Scientist: The target is a shikimate kinase from Xanthomonadaceae: MAESIVVYGPMASGKSLNAEAICQAYGLKRVVELDERLQRKGEDWQLSQNDVVMLTNDQALAERTAQRMRVKTVAITEARLRVGAAWRALR

The starting binder is a nanobody, numbered sequentially along its chain: QVQLVESGGGLVQAGGSLRLSCVVSGSTISTNGMGWYRQAPGKQRELVAAIFTDGGTNYVDSVKGRFTISKDNAKKTVYLQMNSLKPEDTADYFCNLELASPPYPSVWGQGTQVTVSS

A model of the two together, with the target as the first chain:
Amino acid sequence: MAESIVVYGPMASGKSLNAEAICQAYGLKRVVELDERLQRKGEDWQLSQNDVVMLTNDQALAERTAQRMRVKTVAITEARLRVGAAWRALR
Amino acid sequence: QVQLVESGGGLVQAGGSLRLSCVVSGSTISTNGMGWYRQAPGKQRELVAAIFTDGGTNYVDSVKGRFTISKDNAKKTVYLQMNSLKPEDTADYFCNLELASPPYPSVWGQGTQVTVSS
């Protein structure tokens, strides 16, 4: 069981495309989209202090969520470096 | 304005060592991860080594055990210690900083050439 993180970065930064790779890089299990427009029907969107990568385009939302959940924020730029060679660039 | 200046490249025989430096001006590096990239002629730029804000590192498999990335936040400098150099390490080496705040600008240096002769 690993502590959840909140990954933030702009639209089209590759957060959703690379969500699984980010999970693997941080030893986490599932993804929750915090931005309602990006949430998909039928996905588990429950927040948890453990095992979740939370994604948002909004840095302020990321910071508030991380504070409430007592977890860390991670900028997409750092997540990309941690994923490394597995990172998939947008076309 | 943020600027990155690489140095330390040069010509070295296989098995040799070089230490690259990347000096950052106009920003702190304590709150941003940074990476070293390389580009050989006719190839795409690839990530070689990364150092994260928590001090953790990651490396491409071909350099693990030979290259070490480190940083000095006070000097705003990132280093790449390259040992046991091989001809396949020949490339132009670049450091990169992507700021973690909107609009998330990406900044590159001009690069420093590393040439490893056999």

What is the site like?

Colleague: It takes in the target's helical residues Gln59, Thr77, Glu78, Leu81 and Arg82, strand residues Tyr8 and Ala75, and loop residues Gly9 and Pro10. All structures and binding outcomes here are computer predictions, not measurements. The starting nanobody has no reliable pose, so its contacts are unknown.

Scientist: The first trial changes the binder's tyrosine 104 to phenylalanine, in CDR3. Would that make it better?

Colleague: Probably not; it looks unchanged. Removing the hydroxyl leaves the pose uncertain, and the starting design remains the running best.

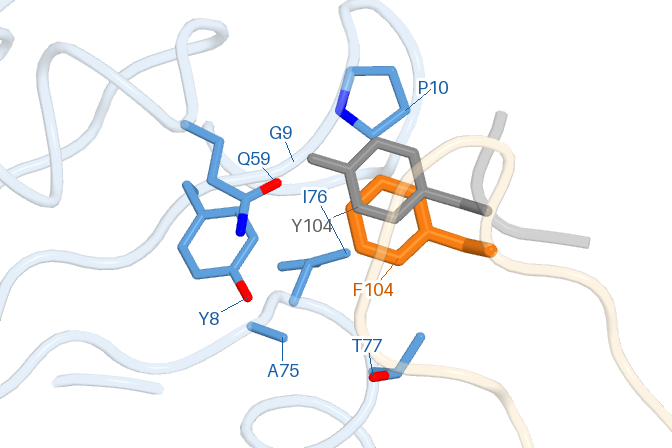
Tyrosine 104 to phenylalanine near target Tyr8, Pro10 and Thr77, with the old side chain gray, the new one orange and target residues blue. Here and below, any dashes link polar atoms that lie close in one sampled model; some don't hold up in repeat predictions, and the text doesn't count them.

Scientist: How does asparagine 96 to glycine fare, at another CDR3 position with no known partner?

Colleague: It is predicted to fare worse. There is still no dependable pose, so contacts cannot explain why.

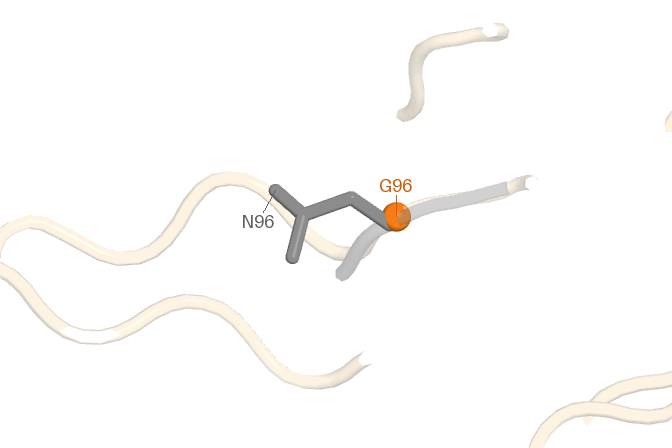
Asparagine 96 to glycine, with no target residue close enough to draw.

Scientist: Is aspartate 54 to phenylalanine, in CDR2, likely to make the binder stickier?

Colleague: No, likely less sticky. A charge gives way to a bulky ring, but neither version settles on the target, so the cause is unclear.

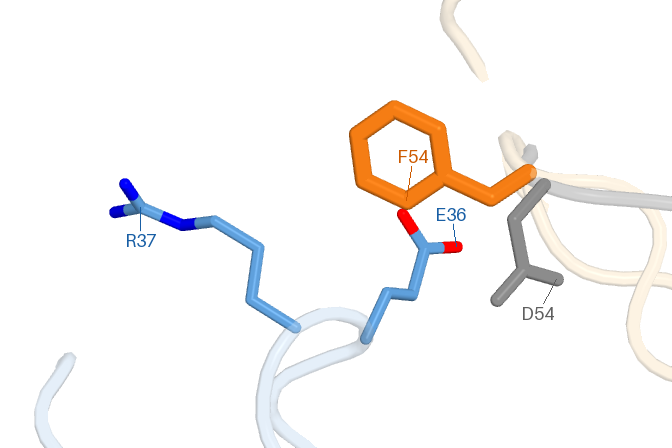
Aspartate 54 to phenylalanine, shown with target Glu36 and Arg37.

Scientist: Also in CDR2, does phenylalanine 52 to tyrosine leave binding intact?

Colleague: No, it impairs predicted binding. With the pose unresolved before and after, I cannot say what the added hydroxyl meets.

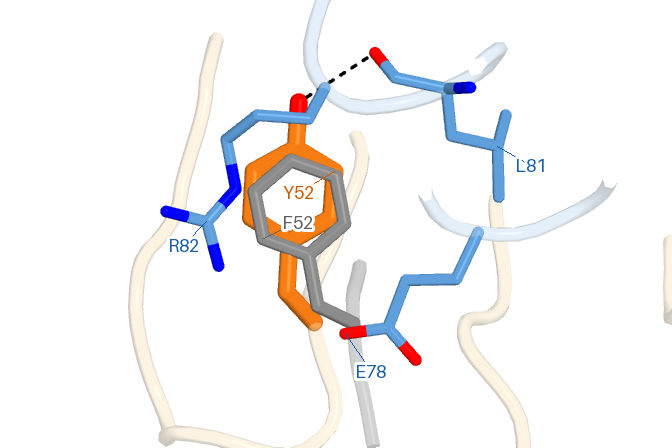
Phenylalanine 52 to tyrosine near target Glu78, Leu81 and Arg82.

Scientist: In CDR1, glycine 33 to valine adds a side chain where there is none. Does that variant bind more tightly or more loosely?

Colleague: Far more tightly, in the prediction, and it becomes the running best. A credible pose appears, with Val33 resting against the target's Glu78 and Leu81. Its compact, branched side chain probably fills a gap beside that helix, meeting the leucine and the nonpolar stem of the glutamate.

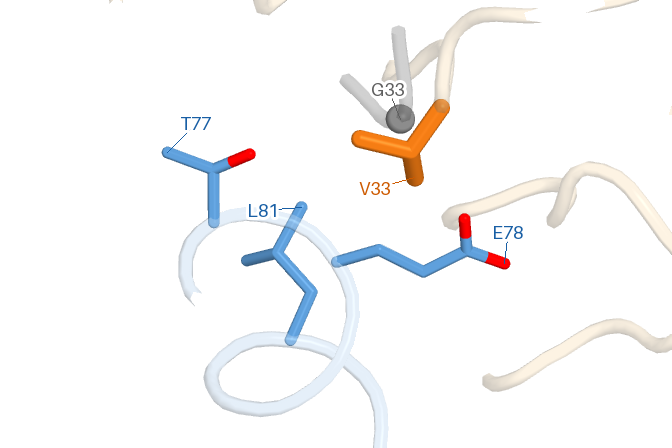
Glycine 33 to valine near target Thr77, Glu78 and Leu81.

Scientist: Does valine 33 to tyrosine, at that contact with Glu78 and Leu81, weaken or strengthen the grip?

Colleague: It greatly weakens the modelled grip, and the pose becomes uncertain again. The ring may be too large for the space that valine fills.

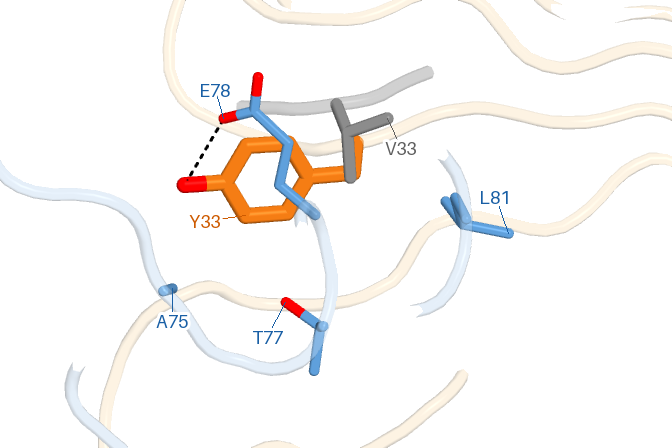
Valine 33 to tyrosine near target Thr77, Glu78 and Leu81.

Scientist: In the running best, the binder's Tyr104 lies against the target's Tyr8, Pro10 and Thr77. Would tyrosine 104 to valine improve matters?

Colleague: Probably not; it looks far worse, with no convincing pose. A broad aromatic face suits stacking against tyrosine and proline, and valine probably cannot span that patch.

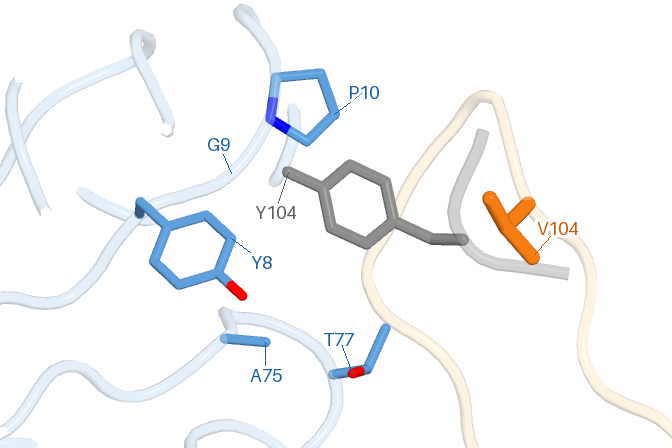
Tyrosine 104 to valine, overlaid on the earlier pose by target Tyr8, Pro10 and Thr77.

Scientist: How does tyrosine 104 to leucine fare on that same patch?

Colleague: Far worse by prediction, again without a reliable pose. Extra reach and hydrophobicity seem unable to replace a flat ring. That fits phenylalanine's neutral result, although it comes from a design with no settled pose.

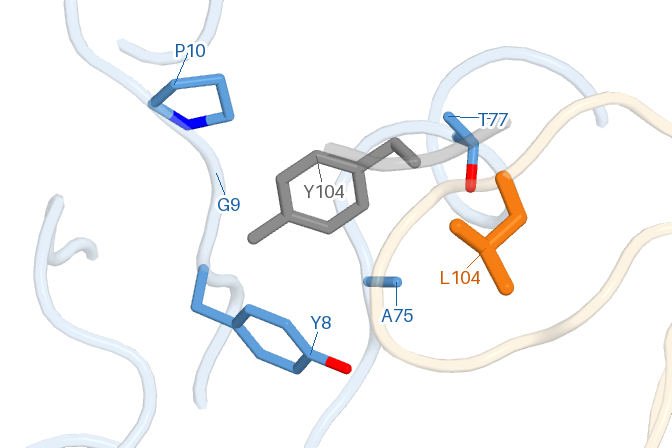
Tyrosine 104 to leucine near target Tyr8, Pro10 and Thr77.

Scientist: The binder's Ala100, in CDR3, hydrogen-bonds through its backbone to the target's Tyr8. Is alanine 100 to aspartate likely to be stickier?

Colleague: No, likely much less sticky, and no clear pose survives. Aspartate has the same backbone atoms, so the trouble may be burying its charge or distorting the loop.

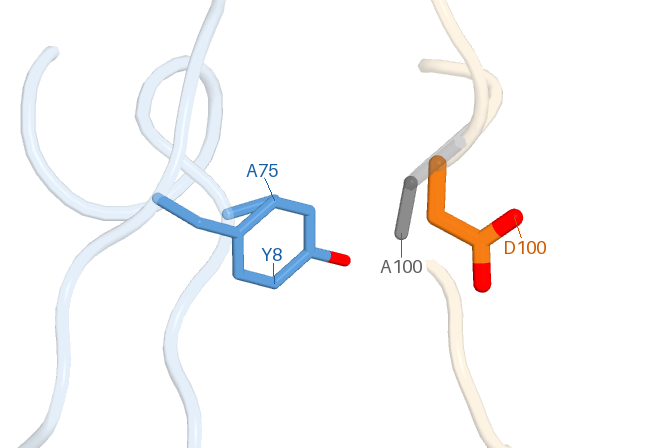
Alanine 100 to aspartate near target Tyr8 and Ala75.

Scientist: Back at the contact with the target's Glu78 and Leu81, does valine 33 to histidine leave binding intact?

Colleague: No, predicted binding suffers badly and the pose is lost. Taken with glycine and tyrosine, this suggests the spot needs filling, but by something small and nonpolar.

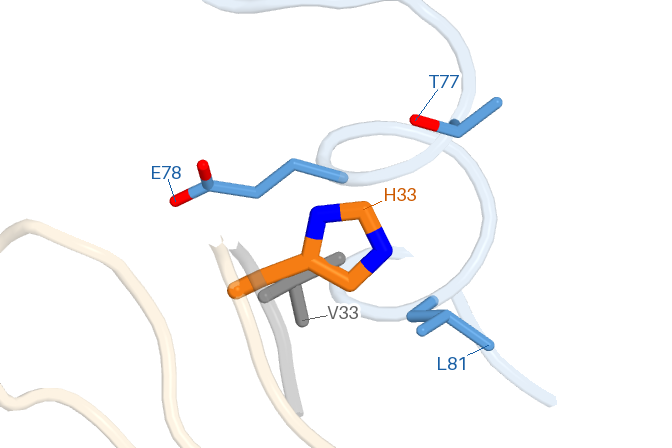
Valine 33 to histidine near target Thr77, Glu78 and Leu81.

Scientist: The binder's Asp54 forms a salt bridge with the target's Arg82, but also sits near the like-charged Glu78. Is aspartate 54 to glycine tighter or looser?

Colleague: Much looser, according to the model, with no trustworthy pose. The salt bridge probably outweighs the repulsion, though glycine may also slacken the loop.

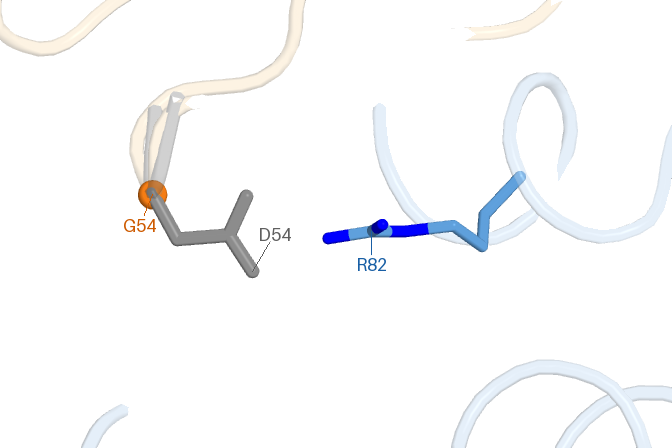
Aspartate 54 to glycine, overlaid on the earlier pose by target Arg82.

Scientist: In CDR3, the binder's Glu98 touches the target's Thr77 and forms a salt bridge with Arg80. What does glutamate 98 to methionine do to the grip?

Colleague: It is predicted to strengthen it, and the mutation joins Val33 in the running best. Met98 keeps the Thr77 contact and gives up the salt bridge. Elsewhere, the binder's Val33 loses touch with Leu81, its Asn58 loses a hydrogen bond to that leucine's backbone, and its Asp54 is no longer close to Glu78. An uncharged chain may suit Thr77 better, or the eased repulsion may help; the two cannot be separated here.

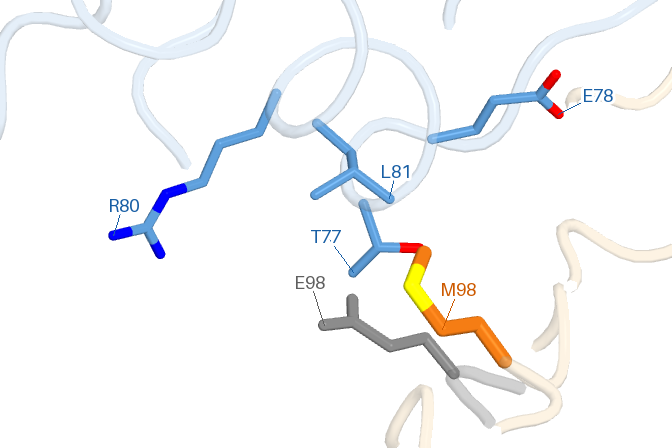
Glutamate 98 to methionine near target Thr77, Glu78, Arg80 and Leu81.

Scientist: The binder's Phe52 now nestles against the target's Glu78, Leu81 and Arg82. Would phenylalanine 52 to tyrosine be better in this setting?

Colleague: Probably not; it looks far worse. Tyrosine touches the same residues, so the contacts do not explain the drop. Perhaps its hydroxyl is crowded, or shielded from water without a partner.

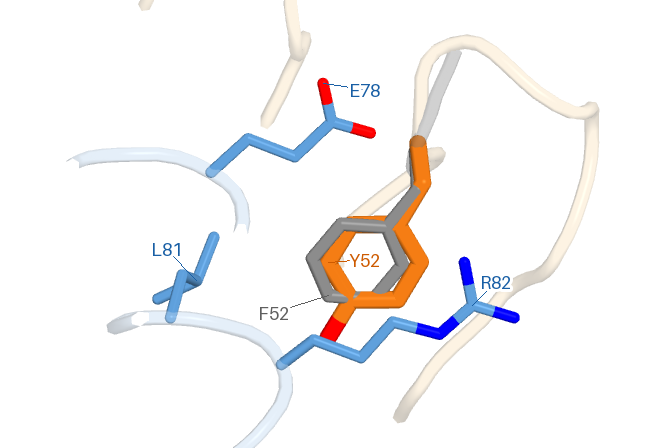
Phenylalanine 52 to tyrosine beside target Glu78, Leu81 and Arg82.

Scientist: The binder's Pro105, in CDR3, has no consistent contact with the target. How does proline 105 to glycine fare?

Colleague: It fares better in the prediction and is carried forward with Val33 and Met98. Glycine makes no lasting contact either, so the effect is presumably indirect. A freer backbone might help neighbouring Tyr104 settle.

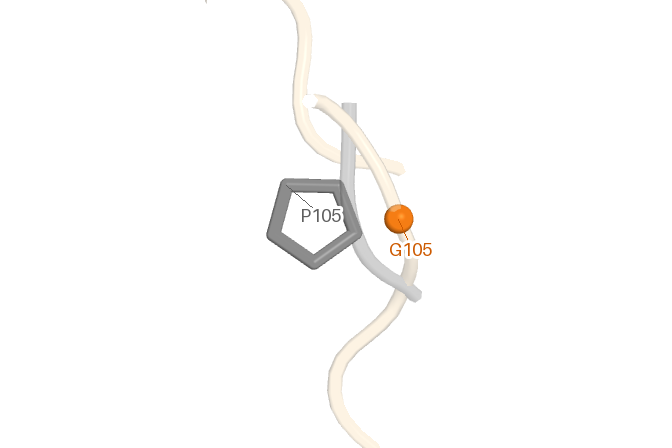
Proline 105 to glycine, with no target residue close enough to draw.

Scientist: The binder's Ala50, in CDR2, only grazes the target's Leu81. Is alanine 50 to glycine likely to make it stickier?

Colleague: No, likely far less sticky. Glycine still grazes Leu81, and the binder's Met98 even gains contact with it, so the contacts give no explanation. Alanine's methyl may support the nanobody's own structure.

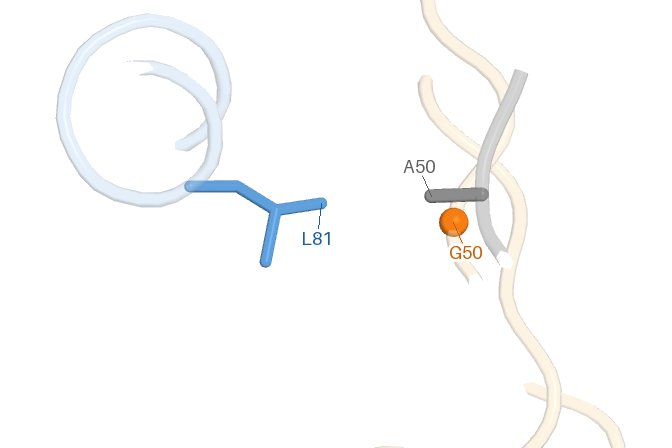
Alanine 50 to glycine near target Leu81.

Scientist: Does phenylalanine 52 to leucine, against the target's Glu78, Leu81 and Arg82, leave binding intact?

Colleague: No, it impairs modelled binding, though leucine keeps those partners. The binder's Met98 reaches Leu81 and its Asn58 regains the backbone hydrogen bond there, but Tyr104 loses Thr77 and Asp54 again approaches Glu78. With tyrosine also unfavorable, a flat, wholly nonpolar ring seems to fit best.

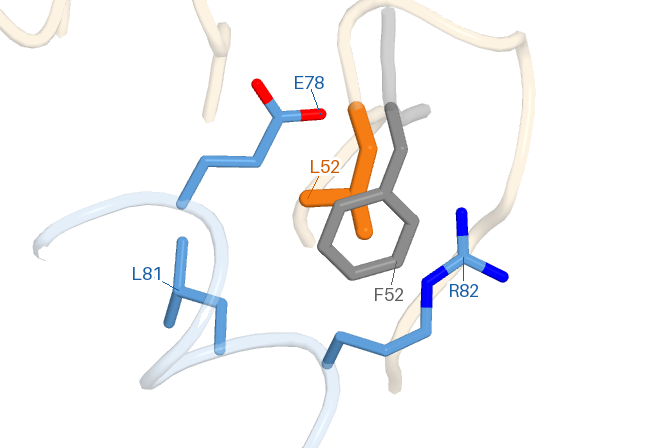
Phenylalanine 52 to leucine near target Glu78, Leu81 and Arg82.

Scientist: Which design comes out best overall?

Colleague: The one carrying glycine 33 to valine, glutamate 98 to methionine and proline 105 to glycine. It is predicted to bind far better than the start, with moderate confidence in its interface.

Its sequence is: QVQLVESGGGLVQAGGSLRLSCVVSGSTISTNVMGWYRQAPGKQRELVAAIFTDGGTNYVDSVKGRFTISKDNAKKTVYLQMNSLKPEDTADYFCNLMLASPPYGSVWGQGTQVTVSS

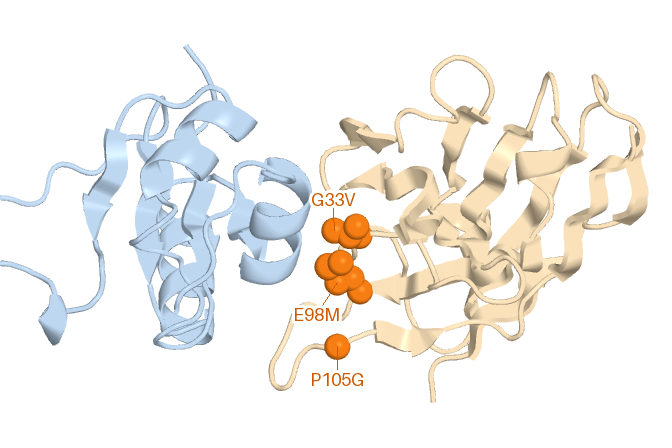
The final complex, with the target pale blue, the binder pale orange and side chains that differ from the start as orange spheres.

Scientist: So what does this target want from a binder?

Colleague: Along the target's helix, the predictions favor a compact nonpolar residue at binder position 33 against Glu78, phenylalanine at 52 across Glu78, Leu81 and Arg82, an acid at 54 for Arg82, and methionine at 98 against Thr77. The binder's Thr53, never varied, hydrogen-bonds to Glu78 through both backbone and side chain.

Beside that helix, they favor an aromatic ring at binder position 104 over the target's Tyr8, Pro10 and Thr77, with flexible glycine at 105. The binder's Ala100 offers its backbone to Tyr8, and its Ser101, also untested, hydrogen-bonds to Gln59.

They disfavor rings at 33, tyrosine or leucine at 52, valine or leucine at 104, aspartate at 100, and glycine at 33, 50, 54 or, on weaker evidence, 96. Fit appears to matter more than added contacts, and each salt bridge needs its own test: the predictions favor keeping the one to Arg82, while the one to Arg80 looks dispensable.